The starting design is an antibody Fv, a paired heavy and light variable domain, set against a Paenibacillus protein annotated as containing an RNA polymerase alpha subunit C-terminal domain.

Target: MGSTFTATGTPLKYQFPMDEVYYKQSIYILASGSRRNPRSIARVLNALHDNGLRTIGDVLRTSLDDLLKLRNFGSTGQQILLELLENFGPGSNL

Starting design: VH: EVQLQQSGAELVRAGSSVKMSCKASGYTFTLYPINWVKQRPGQGLEWIGYINPRKGDTKYNEKFKGKTTLTVDKSSSTAYMQLRSLTSEDSAVYFCARLPVSNPSPPLDYWGQGTTLTVSS VL: DIQMTQTTSSLSASLGDRVTISCRASQDIRYRLNWYQQKPDGTVSLLIYYASKLQSGVPSRFSGSGSGTDYSLTISNLEQEDIATYFCQQYFLPLLTFGGGTKLEIK

Co-folded model of the target and the binder:
């Protein structure tokens, strides 16, 4: 139910909390664990990167409103990104 | 210092299976996906797939899905690749390689030394 | 799949030369291109990422350039230690694919 309770102007980090160590990781690792077509995932991640959102932290500091302002990134891309973030859960740190 | 140390050369019979290892040191293993790459003489480099040690999730080149299984052991910071139903086409050097945390693009910044696999009839 | 082509499989040059290695993608990859060096002993290291960014610790005589489908690695002032095979690799769309490699030899 996380995505249904996010105010559109609120940074995504409050809906998708994670350890700050992950904030420096490349957005391209978000492809892990998804069952979506890998080319669709790649297109979404490439669009984010082209808009200057290169790390997970960059993405988490945006909001749903800010995402809709990105070039070449629409509501389908937003939905895919939110699914990727939801599937990307914290793992054990060993 | 970051190191990826791979297991030694293997000589195995066609039809059998082999499991090779890639032991990581000098960094936090669970933060960096491990990629596997095949190099046959004269055929260059082929991406096999990756495993993210955090949850053990994988992505495979479709060519290798029925051939390959990638796993990790977090407690020993070791990634494994198992190849099954070996044929002479599987004779190659196999590399493991890491994706960096601080780089916003997915280059393979540290590579293991490679494991040579020879499949005999 | 995106095919990466290095049409020159082998290249000979003299010490001190400027050498350019070409890599062509089958479609626009918008700078999502890496260059790797494989030494004769088999060791592989990253030289260039995102088409033109130099990896830490790599000598400044290495540079990358290009856009769209056409990319190049340039080595200025060729040194003996630069004897190696050079591979380009794209990460724009799955699968991750490599060029066939260019083996560089010193005359």
């Amino acid at each position: 139910m996380g995505s249904t309770f996010t105010a559109t102007g609120t940074p995504l980090k409050y809906q998708f909390p994670m350890d700050e160590v992950y904030y420096k990781q490349s957005i391209y690792i978000l492809a892990s664990g998804s069952r979506r077509n890998p080319r669709s995932i790649a297109r979404v991640l490439n669009a984010l990167h082209d808009n200057g959102l290169r790390t997970i932290g960059d993405v988490l500091r945006t909001s749903l409103d800010d995402l809709l302002k990105l070039r070449n990134f629409g509501s389908t891309g937003q939905q895919i990104l939110l699914e990727l973030l939801e599937n990307f859960g914290p793992g054990s740190n060993l | 210092e970051v190191q990826l140390q791979q297991s030694g050369a293997e000589l195995v019979r066609a039809g059998s299976s082999v499991k090779m290892s890639c032991k990581a040191s000098g960094y936090t293993f669970t933060l960096y996906p491990i990629n596997w790459v095949k190099q046959r003489p004269g055929q260059g480099l082929e991406w096999i797939g990756y495993i993210n040690p955090r949850k053990g999730d994988t992505k495979y080149n479709e060519k290798f899905k029925g051939k390959t299984t990638l796993t990790v052991d977090k407690s020993s910071s070791t990634a494994y690749m198992q190849l099954r139903s070996l044929t002479s086409e599987d004779s190659a050097v196999y590399f493991c390689a890491r994706l960096p945390v601080s780089n916003p693009s997915p280059p393979l910044d540290y590579w293991g030394q490679g494991t040579t696999l020879t499949v005999s009839s | 799949d995106i095919q990466m082509t290095q049409t020159t499989s082998s290249l000979s040059a003299s010490l001190g030369d400027r050498v350019t290695i070409s890599c062509r993608a089958s479609q626009d990859i918008r700078y999502r291109l890496n260059w790797y060096q494989q030494k004769p002993d088999g060791t592989v290291s990253l030289l260039i990422y995102y088409a033109s960014k130099l990896q830490s610790g790599v000598p400044s005589r290495f540079s990358g350039s290009g856009s769209g489908t056409d990319y190049s690695l340039t080595i200025s002032n060729l040194e003996q230690e630069d004897i190696a095979t050079y591979f380009c690799q794209q990460y724009f769309l799955p699968l991750l694919t490599f060029g066939g490699g260019t083996k560089l030899e010193i005359k």

All structures and binding effects here come from computation, not laboratory measurement. Residues are numbered sequentially along each chain.

The heavy chain's CDR-H1 and CDR-H2 loops cover target Val21, Tyr22, Ile29, Ser32 and Phe88, while CDR-H3 follows the target's Lys24 to Ser26 loop. The light chain lies along the helical stretch from target Pro38 to Asp50, and both chains touch target Tyr28. Each variant is compared with the baseline, the best design so far.

## Light P94I

What would you expect light P94I to do to binding strength?

Prediction: Probably strengthen it a great deal. In CDR-L3, Pro94 rests on target Pro38, Arg39 and Ala42, with a backbone hydrogen bond to Arg39. Ile94 keeps Ala42 and trades the rest for target Tyr28, while hydrogen bonds shift elsewhere. A larger, branched hydrocarbon plausibly fills this nonpolar patch better. This variant becomes the baseline.

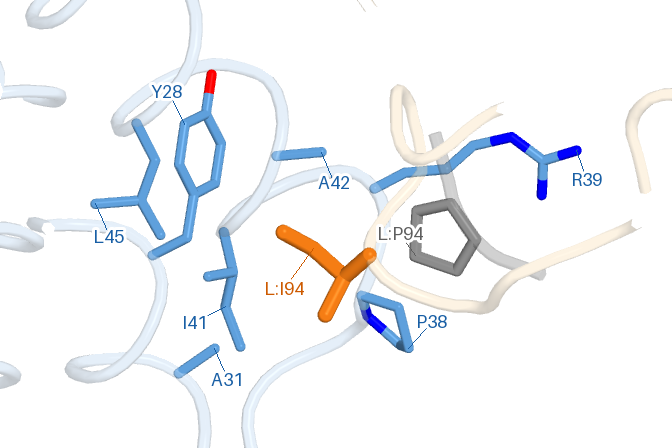
Light P94I near target Tyr28, Pro38, Arg39 and Ala42, with the old side chain gray, the new one orange and target residues blue. The close-ups each come from a single predicted structure, whose polar contacts are dashed; the text counts only contacts that most of the models share.

## Light F92L

How does light F92L affect the thermodynamic favorability of binding?

Prediction: It drops sharply. Phe92, also in CDR-L3, lies against target Asn46 and hydrogen-bonds to it through the backbone. Leucine keeps the bond but loses the packing, suggesting that a flat ring covers Asn46 better than a smaller, branched group. Phe92 stays.

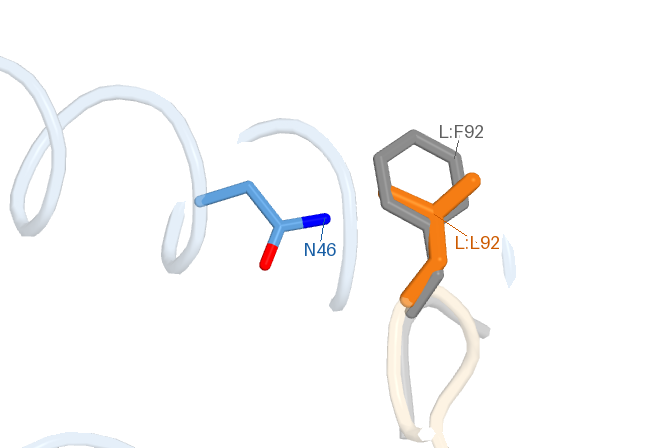
Light F92L beside target Asn46.

## Heavy Y32N and P107S

Tighter or looser binding after heavy Y32N and P107S?

Prediction: Tighter. Position 32 in CDR-H1 only grazes target Gln25 as either residue, and position 107 in CDR-H3 makes no lasting contact. Heavy Val101 even loses its packing on Gln25. The contacts don't explain the gain, and neither mutation can be credited alone. Both join the baseline.

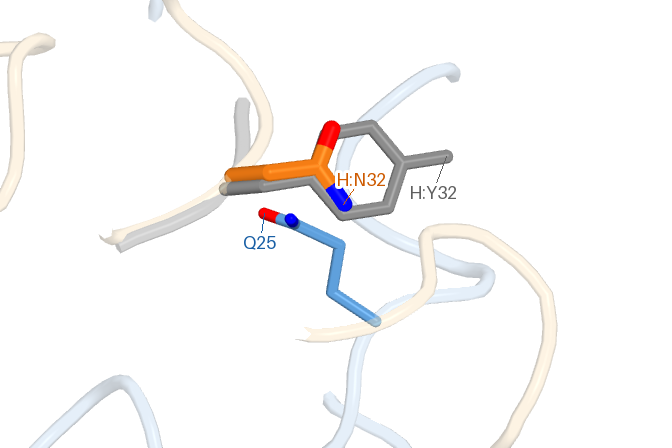
Heavy Y32N beside target Gln25.

## Heavy N52Y and V101Q

Is the variant with heavy N52Y and V101Q a stronger binder than the baseline?

Prediction: No, about equivalent. In CDR-H2, Asn52 hydrogen-bonds to target Ser32, whereas tyrosine gives up that bond and spreads over Ile29, Ser32 and Phe88. Position 101 in CDR-H3 skims target Lys24 and Gln25 either way, and light Leu95 slips off target Pro38. Gains and losses may cancel. Neither mutation is kept.

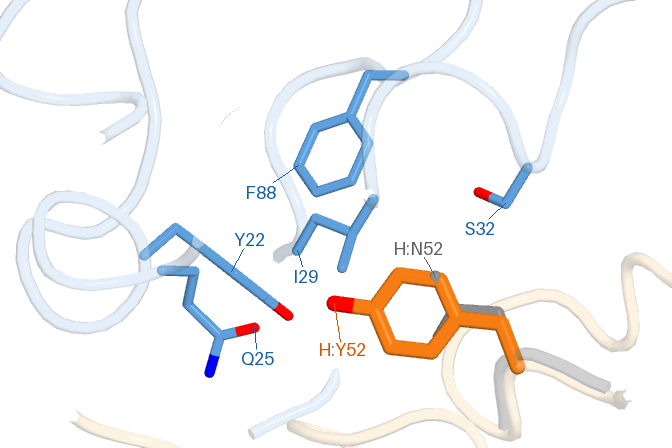
Heavy N52Y among target Ile29, Ser32 and Phe88.

## Heavy L31I and light R30Y

In which direction do heavy L31I and light R30Y push binding?

Prediction: Downward. Heavy Leu31 in CDR-H1 sits on target Val21 and Tyr22, with a backbone hydrogen bond to Gln25. Isoleucine, which branches nearer the backbone, retains only Val21. In CDR-L1, tyrosine loses Arg30's salt bridge to target Asp50 and finds no steady replacement. The pair leaves the cause unresolved, and both are dropped.

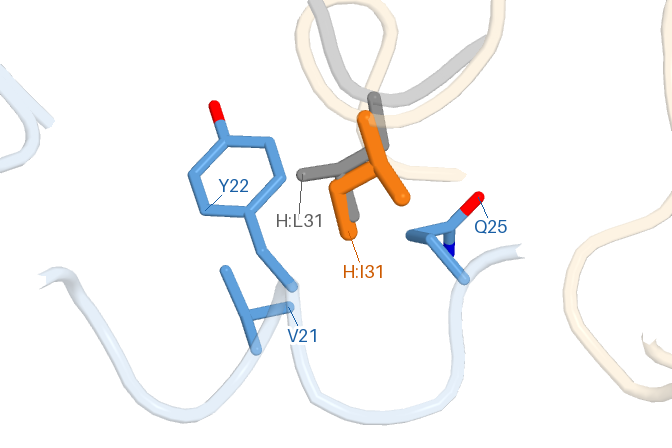
Heavy L31I near target Val21, Tyr22 and Gln25.

## Heavy P104L

Does heavy P104L reduce binding to the target?

Prediction: No, binding holds. Both residues hydrogen-bond to target Ser26 through the CDR-H3 backbone. Packing moves from target Arg54 to Ser26 and Thr55, apparently an even exchange on this polar surface. The baseline keeps proline.

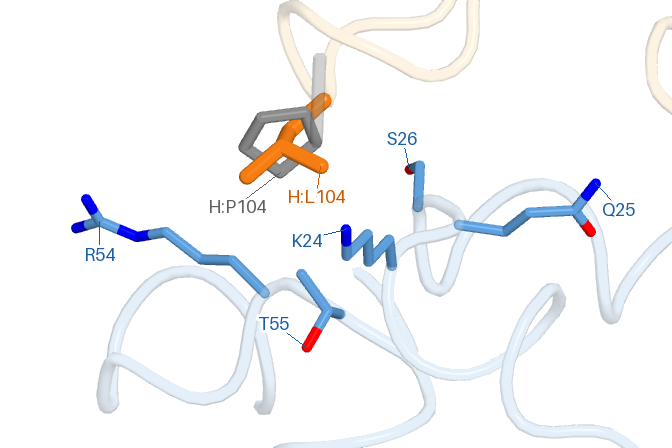
Heavy P104L near target Ser26, Arg54 and Thr55.

## Light L95P

What effect, if any, would you expect from light L95P?

Prediction: Probably much weaker binding. Leu95 leans on target Pro38, a contact proline loses. Neighboring light Ile94 also comes away from target Tyr28, Ile41 and Ala42, and new hydrogen bonds from heavy Asp57 don't compensate. Leucine may both cover Pro38 and help position CDR-L3, so it stays.

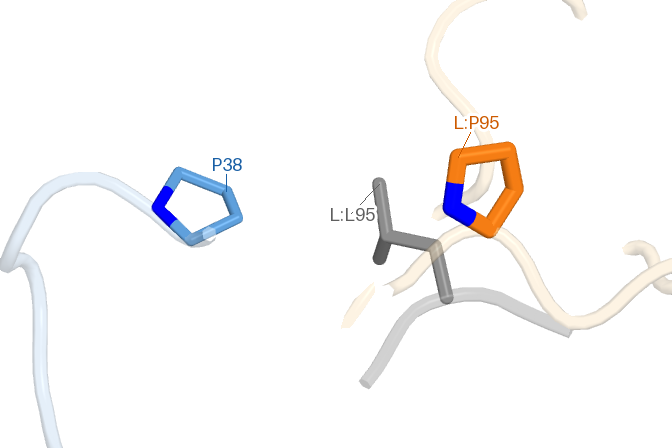
Light L95P beside target Pro38.

## Light F92E

What happens to the favorability of binding with light F92E?

Prediction: It falls steeply. Glutamate keeps the backbone hydrogen bond to target Asn46 and adds one through its side chain, but the ring's packing disappears. Heavy Leu31 also loses its bond to target Gln25. As with leucine, the likely problem is the missing aromatic face. The mutation is discarded.

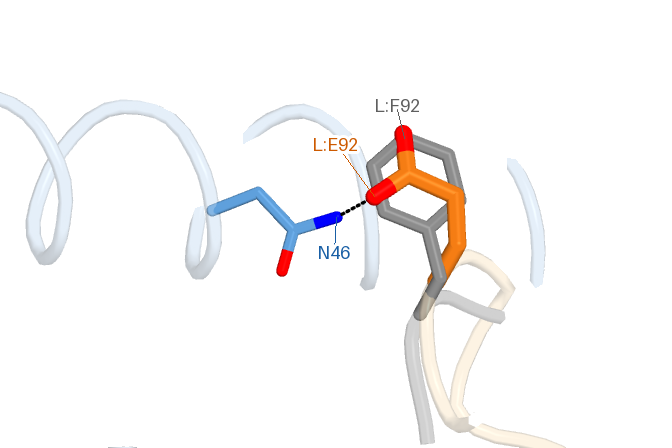
Light F92E beside target Asn46.

## Heavy P33I and light R30E

Is binding tighter or looser with heavy P33I and light R30E?

Prediction: Neither, really. Heavy position 33 in CDR-H1 meets target Ile29 with either side chain. Light Glu30 replaces the salt bridge to target Asp50 with a nearby like charge. Either that charge matters little or the heavy mutation offsets it. The baseline is unchanged.

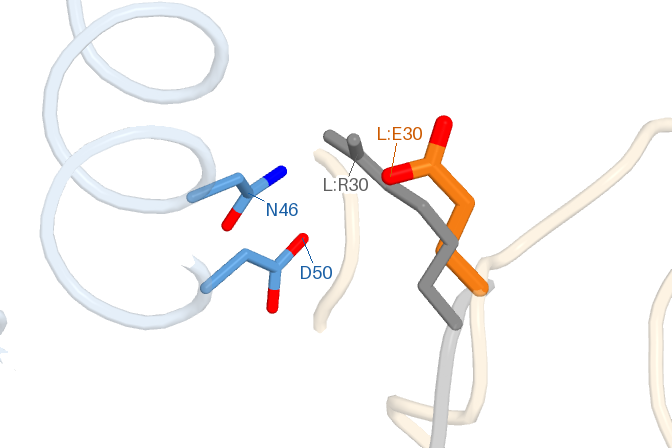
Light R30E near target Asn46 and Asp50.

## Heavy S105D

Does heavy S105D make a stronger binder than the baseline?

Prediction: Yes, stronger. Ser105 in CDR-H3 only brushes target Ser26 and His49, while aspartate hydrogen-bonds to His49. Its carboxylate is a good acceptor for a histidine NH, which probably helps. Heavy Asn32 also gains a bond to target Gln25, and heavy Pro104 settles against target Thr55. Asp105 enters the baseline.

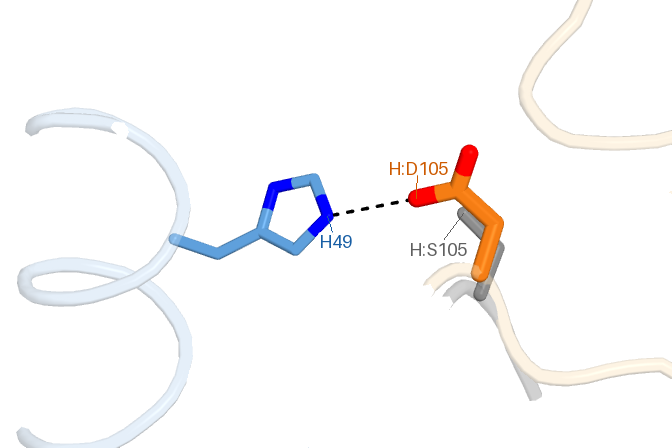
Heavy S105D beside target His49.

## Heavy R54K

Which way does heavy R54K move binding?

Prediction: It stays about level. Arg54 in CDR-H2 packs on target Tyr22 and Phe88 and hydrogen-bonds to Tyr22 and the backbone from Phe88 to Pro90. Lysine preserves the packing and the Phe88 bond, suggesting that arginine's wider network is dispensable. Arginine remains.

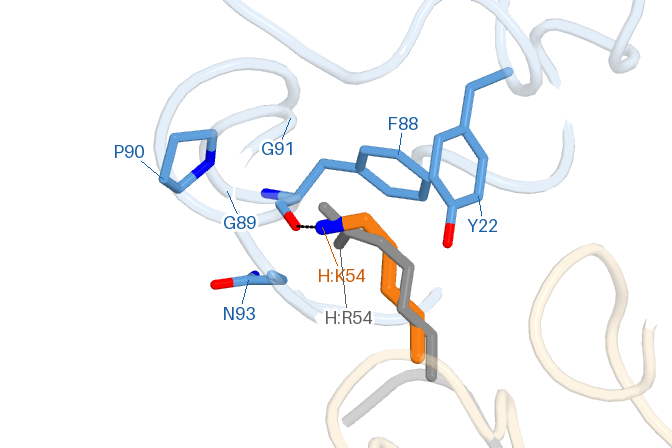
Heavy R54K near target Tyr22, Phe88, Gly89 and Pro90.

## Heavy D105R

Does heavy D105R weaken binding?

Prediction: Yes, greatly. Arginine loses the hydrogen bond to target His49 and hardly reaches Ser26, while light Leu93 comes off target Arg39. A long, positive donor seems ill suited to a site near His49 and target Arg54 that favors a short acceptor. Asp105 stays.

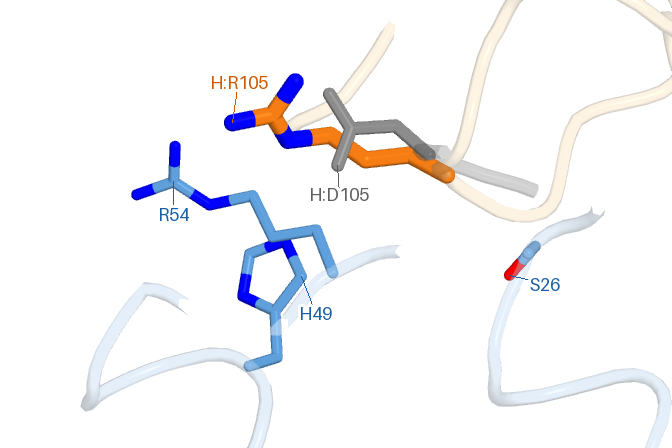
Heavy D105R near target Ser26, His49 and Arg54.

## Light R30G and L95G

What would you expect from light R30G and L95G together?

Prediction: Probably weaker binding. The glycines remove the salt bridge to target Asp50 and the packing on target Pro38. Light Ile94 also loses target Tyr28, echoing L95P. That makes position 95 a suspect, though the pair cannot isolate it. Neither is carried forward.

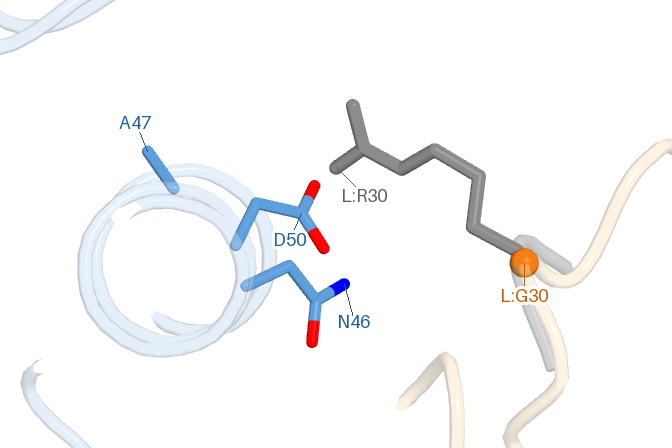
Light R30G near target Asn46, Ala47 and Asp50.

## Light R30Q

How is the favorability of binding affected by light R30Q?

Prediction: It is essentially unaffected. Neutral glutamine makes only glancing contact with target Asp50. Tested alone, the salt bridge appears to contribute little, perhaps because light Arg32 also pairs with Asp50. This points tentatively toward the partner mutations in the losing R30Y and R30G variants. The baseline keeps Arg30.

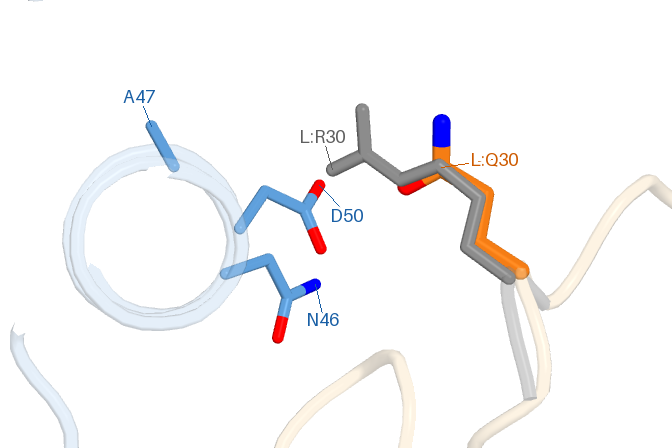
Light R30Q near target Asn46, Ala47 and Asp50.

## Heavy S102D and N103S

Tighter or looser after heavy S102D and N103S?

Prediction: Much the same. Both original CDR-H3 residues merely skirt the target loop. Asp102 packs on target Lys24, and Ser103 forms backbone hydrogen bonds with Lys24 and Ser26. Elsewhere, heavy Asp57 gains bonds while heavy Asn32, Asn52 and Lys59 lose contacts, possibly balancing out. Neither mutation is adopted.

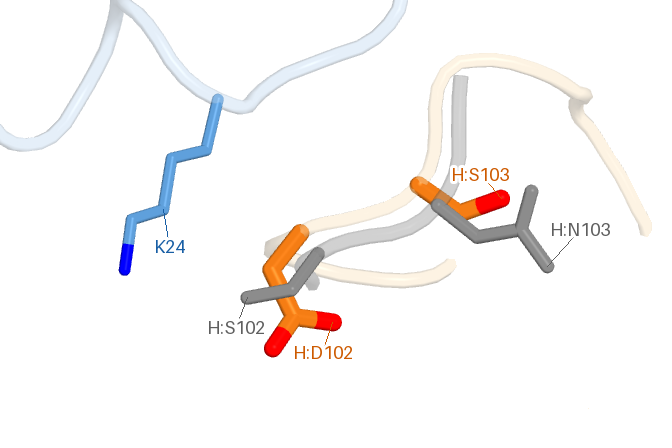
Heavy S102D and N103S beside target Lys24.

## The best design

The best design carries light P94I and heavy Y32N, S105D and P107S. It is predicted to bind far better than the start, with a confidently modelled interface.

Final design: VH: EVQLQQSGAELVRAGSSVKMSCKASGYTFTLNPINWVKQRPGQGLEWIGYINPRKGDTKYNEKFKGKTTLTVDKSSSTAYMQLRSLTSEDSAVYFCARLPVSNPDPSLDYWGQGTTLTVSS VL: DIQMTQTTSSLSASLGDRVTISCRASQDIRYRLNWYQQKPDGTVSLLIYYASKLQSGVPSRFSGSGSGTDYSLTISNLEQEDIATYFCQQYFLILLTFGGGTKLEIK

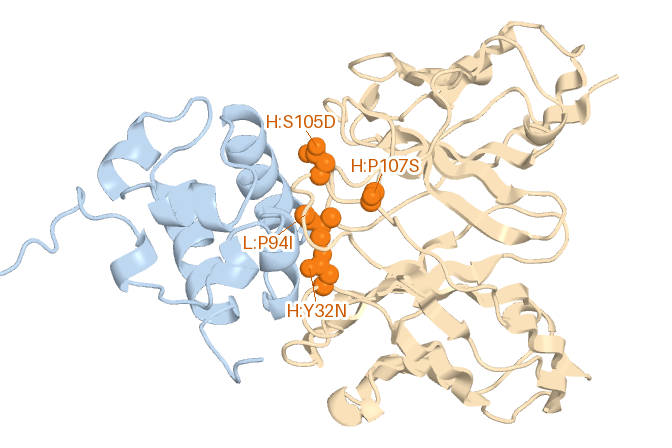
The final complex, with the target pale blue, the binder pale orange and side chains that differ from the start as orange spheres.

## What this target wants

The predictions favor a well-packed CDR-L3: an aromatic ring at light 92 over target Asn46, isoleucine at light 94 against target Tyr28, Ala31, Ile41 and Ala42, and leucine at light 95 on target Pro38. On the heavy chain, they favor a short acidic side chain at 105 facing target His49. The Asn32 and Ser107 pair also helps, for unclear reasons, and Leu31 over target Val21 and Tyr22 is worth keeping on less direct evidence.

There is modelled room for glutamine at light 30, lysine at heavy 54 and leucine at heavy 104. The predictions argue against leucine or glutamate at light 92, proline and possibly glycine at light 95, and arginine at heavy 105. An extra hydrogen bond is not expected to make up for lost packing in CDR-L3.